# Mutating a minibinder against a peptidase A2 domain

The target is a peptidase A2 domain-containing protein from the Patescibacteria group.

Target sequence: MEFPYLQKDGQGFPVIQVTLHARSKEITVQALVDSGASFSVFRPEIAEYLGIQIERGKQVYLTGIGGRILGYMHKVSVTAGEKTFRCKIVFSKEFTVSFNLLGRDNFFMPFVVSFFEREKKTVLAAYEKL

Starting binder sequence: MKSKKGYYRSPNYVEFPAKDEKGRPVRIRAYRDSAGNFFVVVIYPKGKAEYLPKTKKEVKELMKKNGVSFKEVFEN

Here is the predicted structure of the unmutated complex.
């Protein structure tokens, strides 16, 4: 499954669309595919829509350039490309960037993740096809 | 914060009825976070939604189009 980079301010970013599912609700979001991130981190307003009580998740601290932020890990059903799986998503009310992040644990595990910088595309390929 | 003319407001967003590009009814939650970022959640029938980053200008225009005061919601 191929995803064009998001063009913003003359730069291309490896942003993909994913859908989160909880109970009878789902929400499609844009998220940066970030091999430098250990965990996926999503904005709290997404949890609010899905009816996920953020603080009921497993407490984790996330380290970033501005220091540590407090987040809460939830297992959430996620569709990326044509694959649906249980994904570890950290929600944090302290996360103030305007975008969501997809990190290595465990979003990457079902895929070979490829960045084609010349073609400005991200490719998610099912791991067992390789 | 008070409900006005078919919309709901909370500390983090205002929700109001709107129409998509084909004139079909949706609900929009417009947000301004503590860092000054703007975005919307578009809520479709059957529990489906879309999270969309927006500029301040885009949110202002969207709210005006739908009869919701940007100033009353985000500048008070």
């Amino acid at each position: 499954m191929e995803f064009p980079y998001l063009q913003k301010d003359g730069q291309g970013f490896p942003v993909i669309q994913v859908t989160l599912h909880a109970r009878s609700k789902e929400i499609t979001v844009q998220a940066l595919v970030d091999s430098g991130a250990s965990f996926s981190v999503f904005r709290p307003e997404i949890a609010e829509y899905l009816g996920i009580q953020i603080e009921r998740g497993k407490q984790v601290y996330l380290t970033g350039i501005g220091g540590r932020i407090l987040g809460y890990m939830h297992k959430v059903s996620v569709t990326a490309g044509e694959k649906t799986f249980r994904c570890k998503i950290v929600f944090s009310k302290e996360f103030t960037v305007s975008f969501n992040l997809l990190g290595r644990d465990n979003f990457f595990m079902p895929f070979v993740v490829s960045f084609f910088e010349r073609e400005k595309k991200t490719v998610l390929a099912a791991y067992e096809k390789l | 914060m008070k409900s006005k003319k078919g919309y709901y407001r909370s500390p983090n967003y205002v929700e109001f009825p709107a129409k998509d590009e084909k004139g079909r009814p949706v609900r929009i939650r417009a947000y301004r976070d503590s860092a000054g970022n703007f975005f919307v959640v578009v809520i479709y029938p059957k529990g489906k939604a879309e999270y969309l980053p927006k500029t301040k200008k885009e949110v202002k225009e969207l709210m005006k189009k739908n009869g919701v005061s940007f100033k009353e919601v985000f500048e008070n």

All structures and outcomes here are computed predictions, and none comes from an experiment.

## Design 1

Q: Binder R29, on strand 3, only grazes target E48 and Y49. What does R29M do?

A: The design is predicted to bind far more weakly, so the starting binder remains the parent. M29 makes no lasting contact, although binder D33 now rests against target R43. Arginine's charge may matter near the acidic E48, but the contacts hardly explain so large a loss.

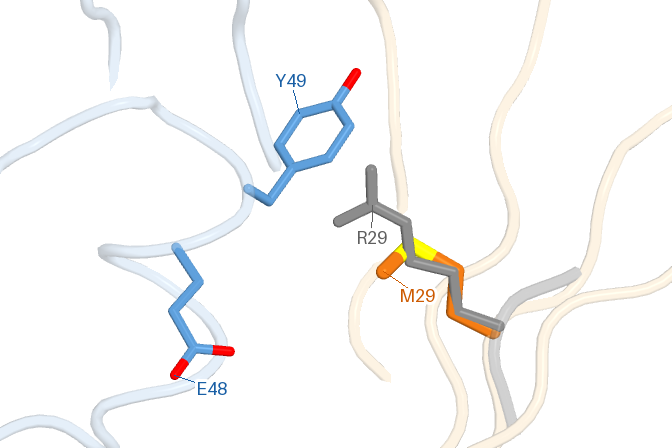
R29M beside target E48 and Y49, with the old side chain gray, the new one orange and target residues blue. The close-ups each come from a single predicted structure, whose polar contacts are dashed; the text goes by what most predictions agree on, which may be fewer bonds.

## Design 2

Q: Binder Y31, on strand 3, lies against target E45, and loop residue S34 brushes target T96. How do Y31L and S34K fare together?

A: The pair is predicted to bind better, and this becomes the parent. Neither new residue holds a steady contact, and binder N37 loses its hydrogen bond to the target's T96 backbone, so the contacts leave the gain unexplained.

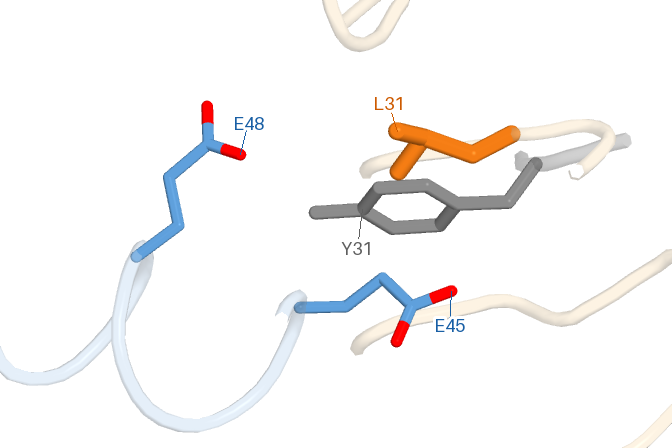
Y31L with target E45 and E48.

## Design 3

Q: In this parent, binder R29 sits near the similarly charged target K25. What follows from R29P?

A: Predicted binding is much worse, and R29 stays. P29 has no stable contact with the target. Proline lacks a backbone NH and may distort strand 3, though the loss with methionine suggests that arginine itself contributes something.

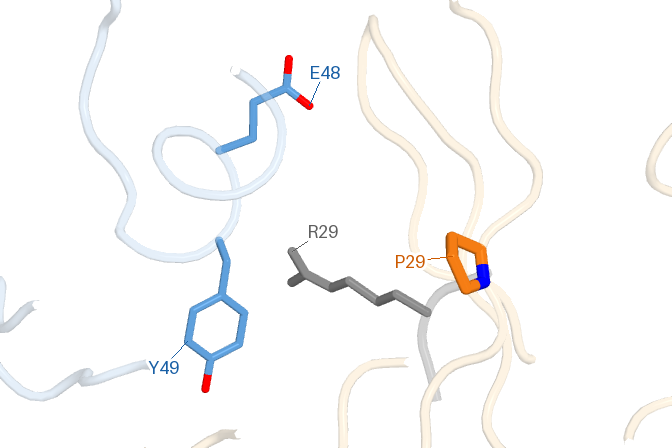
R29P with target E48 and Y49.

## Design 4

Q: Binder F39, on strand 4, skims target R43. Binder A49, on strand 5, forms backbone hydrogen bonds with target E26 and T28 and nestles against I27 and Y49. What happens with F39N and A49H?

A: This design is predicted to bind far worse and is dropped. It cannot be placed reliably on the target, so its contacts are unknown. Histidine may crowd the paired strands, but losing the F39 ring could also be responsible.

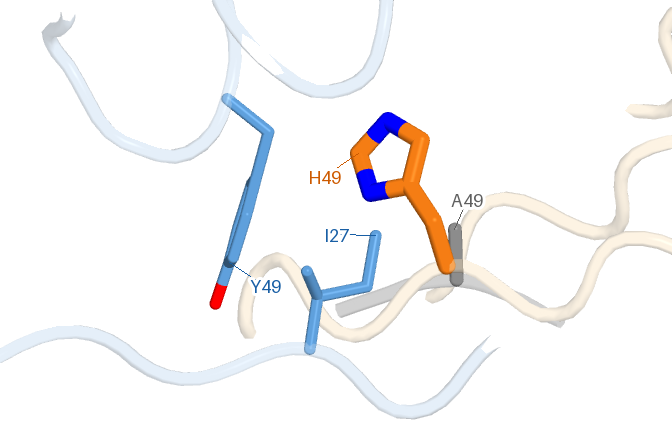
A49H with target I27 and Y49, the parent overlaid on the new pose.

## Design 5

Q: Binder V41, on strand 4, just reaches target I27 and Y49. What is the effect of V41W?

A: Binding is predicted to be much weaker, and the parent stands. W41 presses on target I27, E45 and Y49, and binder L52 meets target Q30, but binder I43 loses target Y49. The bulky ring probably shifts the neighboring packing.

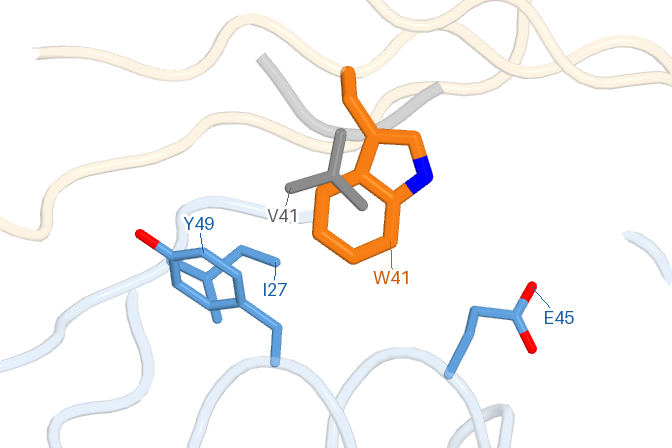
V41W with target I27, E45 and Y49.

## Design 6

Q: Binder V41 lightly contacts target I27 and Y49, as binder E50, on strand 5, does target I27 and T28. What do V41I and E50L bring?

A: Together they are predicted to bind more tightly, and both carry forward. I41 settles against target I27 and Y49, and L50 against target T28, although binder G47 loses its backbone hydrogen bond to target Y49. A little more hydrophobic packing plausibly helps, through either mutation or both.

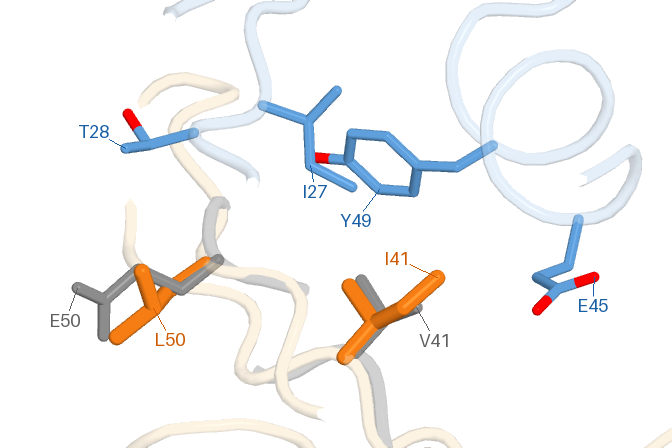
V41I and E50L with target I27, T28, E45 and Y49.

## Design 7

Q: Binder A49 pairs with the backbone of target E26 and T28. Binder Y51, also on strand 5, hydrogen-bonds to target E45 and the T28 backbone, and lies among I27, V29, R43, E45 and I46. How do A49I and Y51F fare?

A: The design is predicted to bind far more weakly, and neither mutation is kept. F51 retains the packing but lacks the hydroxyl that bonds to target E45. Binder I49 and G47 lose their backbone bonds to target E26, while binder K48 and I43 lose their packing. The branched I49 may pry the strands apart, though its effect is not isolated.

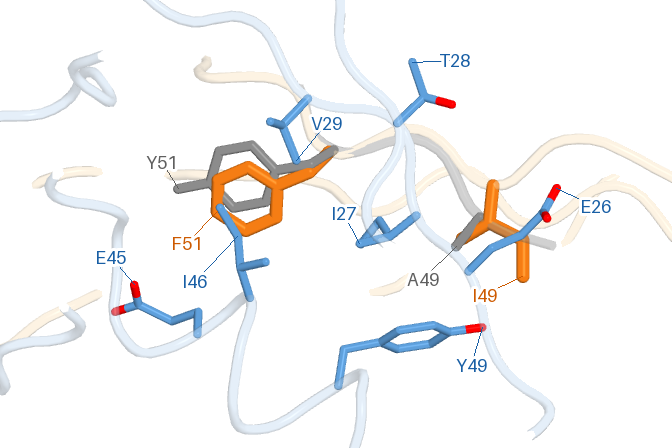
A49I and Y51F with target E26, I27, T28, E45 and Y49.

## Design 8

Q: Binder N12, in a loop, has no regular target partner, while binder F39 leans on target R43 and S98. What comes of N12T and F39W?

A: Predicted binding is about the same, so the parent is retained. T12 hydrogen-bonds to target E48, and W39 keeps phenylalanine's partners. Binder G47 regains its bond to target Y49, while binder R29 approaches the positive target K25. Position 39 seems to tolerate a larger aromatic ring, unless opposing effects cancel.

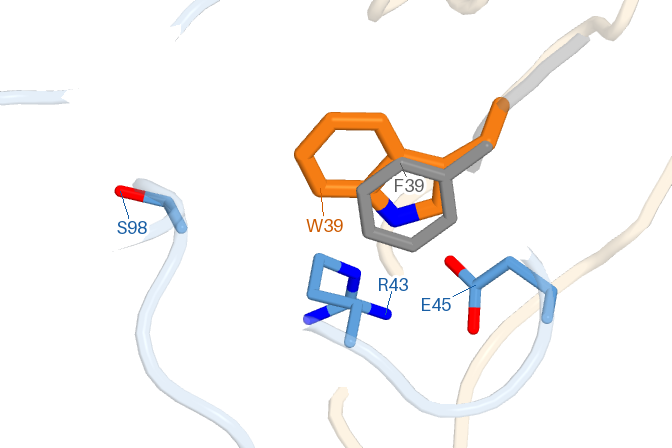
F39W with target R43, E45 and S98.

## Design 9

Q: Binder D33, on strand 3, forms a salt bridge with target R43, and loop residue G47 bonds to the target's E26 backbone. What do D33N and G47H do?

A: They are predicted to make binding much worse and are discarded. H47 keeps its backbone bond and adds contacts with target K25 and Y49. However, the neutral N33 only grazes target R43 and T96, and binder F39 slips off R43. The lost salt bridge is a likely cause, though replacing glycine may also strain the loop.

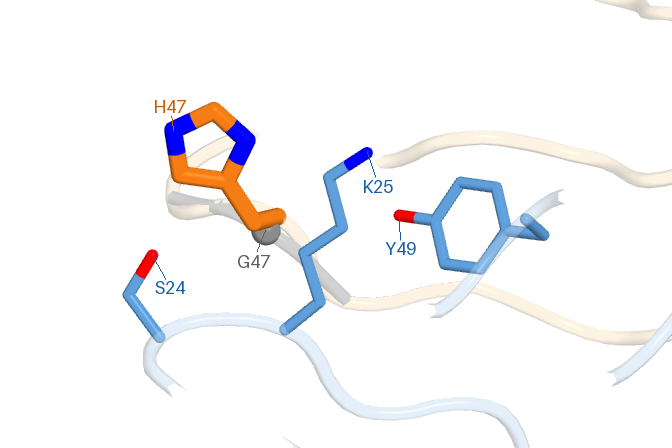
G47H with target S24, K25 and Y49.

## Design 10

Q: Binder F39 rests on target R43 and S98, and binder I41 on target I27 and Y49. What is the result of F39I with I41R?

A: Far weaker binding is predicted, leaving the parent in place. No dependable bound arrangement emerges. Arginine probably suits the hydrophobic patch at target I27 and Y49 poorly, and removing the ring at binder position 39 may add to the cost.

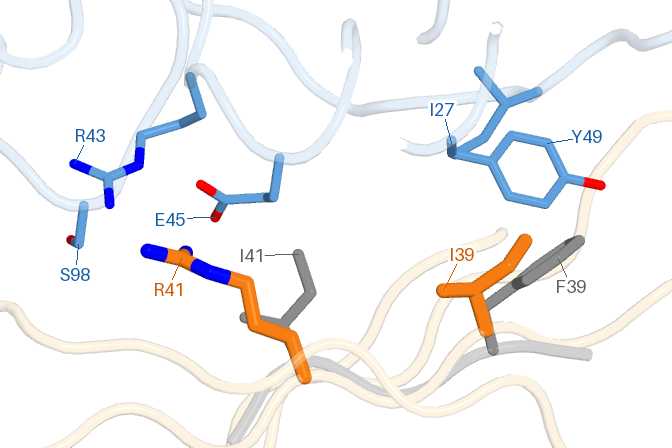
F39I and I41R with target I27, R43, E45, Y49 and S98, the parent overlaid on the new pose.

## Design 11

Q: Binder A35, in a loop, has no persistent contact, and binder I43, on strand 4, sits against target Y49. How does a design with A35R and I43N compare?

A: It is predicted to bind worse and is set aside. R35 touches and hydrogen-bonds to target T96, and N43 does likewise with target Y49. These bonds may not repay the cost of taking polar groups out of water and giving up a hydrophobic side chain.

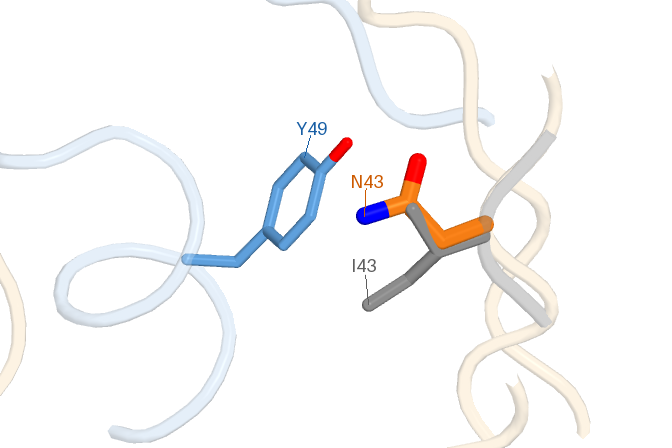
I43N with target Y49.

## Design 12

Q: Binder F39 contacts target R43 and S98, and binder L50 covers target T28. What happens with F39H and L50R?

A: The pair is predicted to bind more weakly, so the parent stays. Both new side chains only skim the target. Binder Y51 loses its hold on target E45 and binder D33 its packing against target R43, although binder G47 again bonds to target Y49. The more polar replacements seem to loosen the fit.

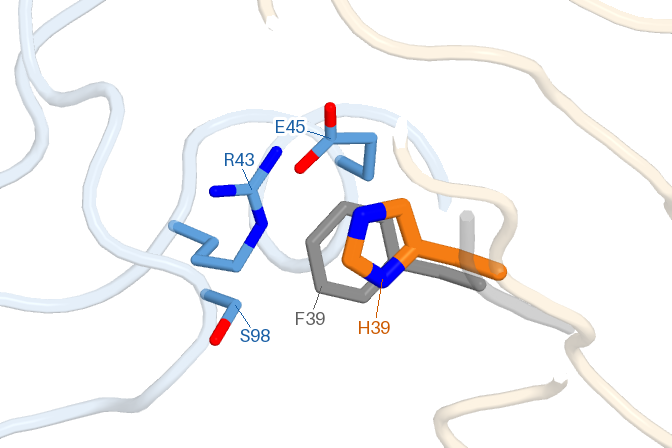
F39H with target R43, E45 and S98.

## Design 13

Q: Binder Y51 lies among target I27, V29, R43, E45 and I46, hydrogen-bonding to E45 and the T28 backbone. What does Y51H do?

A: This design is predicted to bind more tightly and becomes the parent. H51 keeps both hydrogen bonds and all the packing except that with target R43. Binder A35 now meets target T96, binder I41 reaches target E45, and binder G47 bonds to target Y49. A smaller ring that still bonds to E45 may let the binder seat more closely.

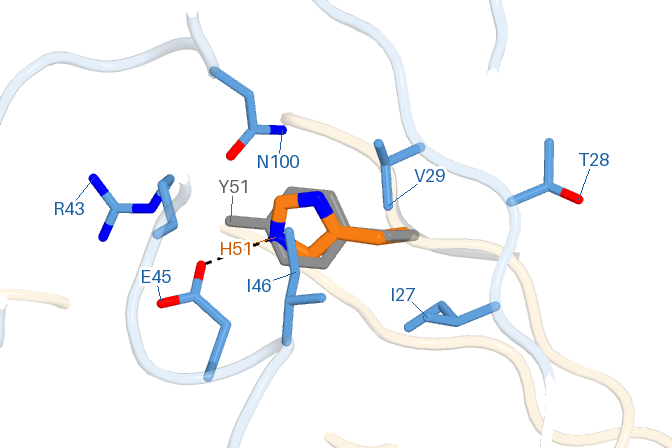
Y51H with target I27, T28, V29, R43, E45 and I46.

## Design 14

Q: Binder I41 touches target I27, E45 and Y49, while the backbone of binder G47 bonds to target E26 and Y49. What follows from I41A and G47A?

A: The design is predicted to bind much worse and is not kept. Its position on the target is too uncertain to assign contacts. Alanine may leave a gap at binder position 41, restrict the loop at 47, or both.

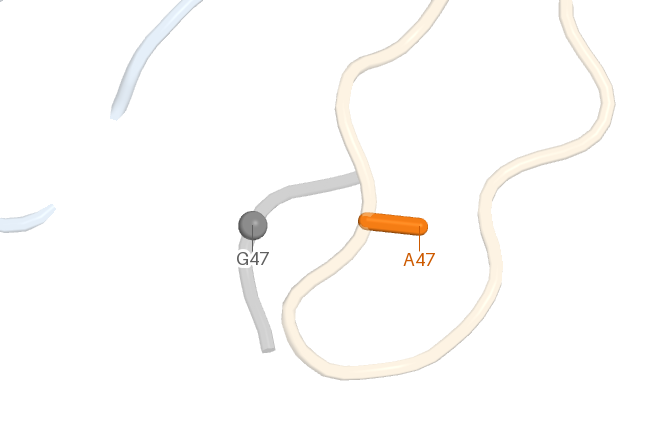
G47A with the parent overlaid on the new pose and no target residue near enough to draw.

## Design 15

Q: Binder N12 now brushes target E48, and binder L50 rests on target T28. What do N12L and L50Y change?

A: Predicted binding is essentially unchanged, and the parent remains. L12 lies against target E48, and Y50 keeps the contact with target T28. Position 50 appears to accept either an aliphatic or an aromatic surface.

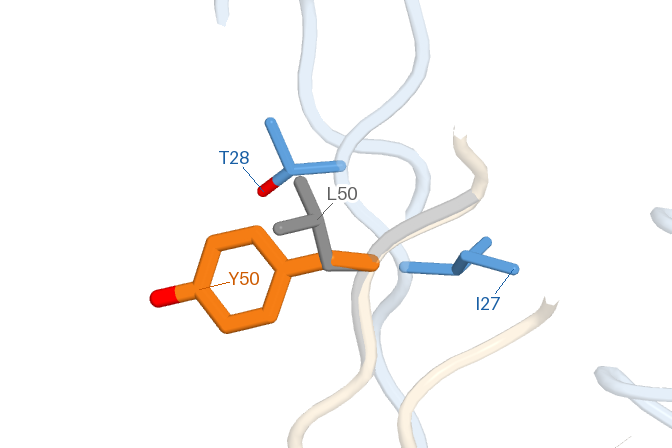
L50Y with target I27 and T28.

## Design 16

Q: Binder I41 meets target I27, E45 and Y49. Binder H51 touches target I27, V29, E45 and I46 and bonds to E45 and the T28 backbone. How do I41F and H51I fare?

A: Weaker binding is predicted, and both mutations are dropped. F41 keeps isoleucine's partners, but I51 loses target E45 and I46, including the E45 hydrogen bond. That loss is a plausible cause, as is the added bulk at binder position 41.

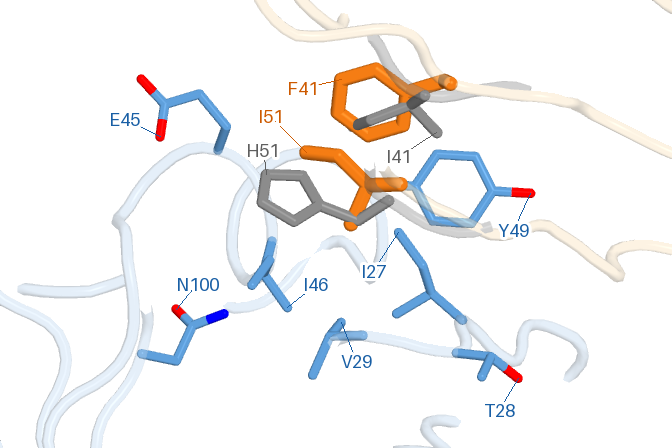
I41F and H51I with target I27, V29, E45, I46 and Y49.

## The resulting binder

Design 13 is the best overall. It carries Y31L, S34K, V41I, E50L and Y51H and is predicted to bind far better than the starting binder. In its confidently modelled interface, binder L31 and K34 do reach target E45 and T96, respectively.

Final sequence: MKSKKGYYRSPNYVEFPAKDEKGRPVRIRALRDKAGNFFVIVIYPKGKALHLPKTKKEVKELMKKNGVSFKEVFEN

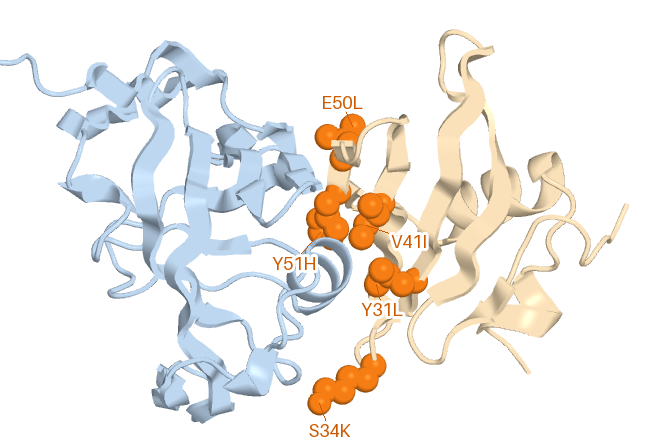
The final complex, with the target pale blue, the binder pale orange and the mutated side chains as orange spheres.

## What this target wants

The predictions favor a binder whose G47, A49 and H51 pair with the backbone of target E26 and T28. Glycine at 47 and alanine at 49 look safest, although each is only replaced alongside another mutation. Position 51 does best with a compact ring that hydrogen-bonds to target E45.

Around this pairing, the predictions favor medium-sized hydrophobic side chains at binder 41 and 43 over the target's I27 and Y49 patch, and leucine or tyrosine at 50 against target T28. Target R43 appears best served by phenylalanine or tryptophan at 39 and aspartate at 33. Binder R29 is worth keeping despite its sparse contacts.

Very bulky, tiny or charged residues at binder 41 are disfavored, as are designs that trade the packing at 39, 43 or 50 for strongly polar side chains. Extra contacts alone do not ensure better predicted binding.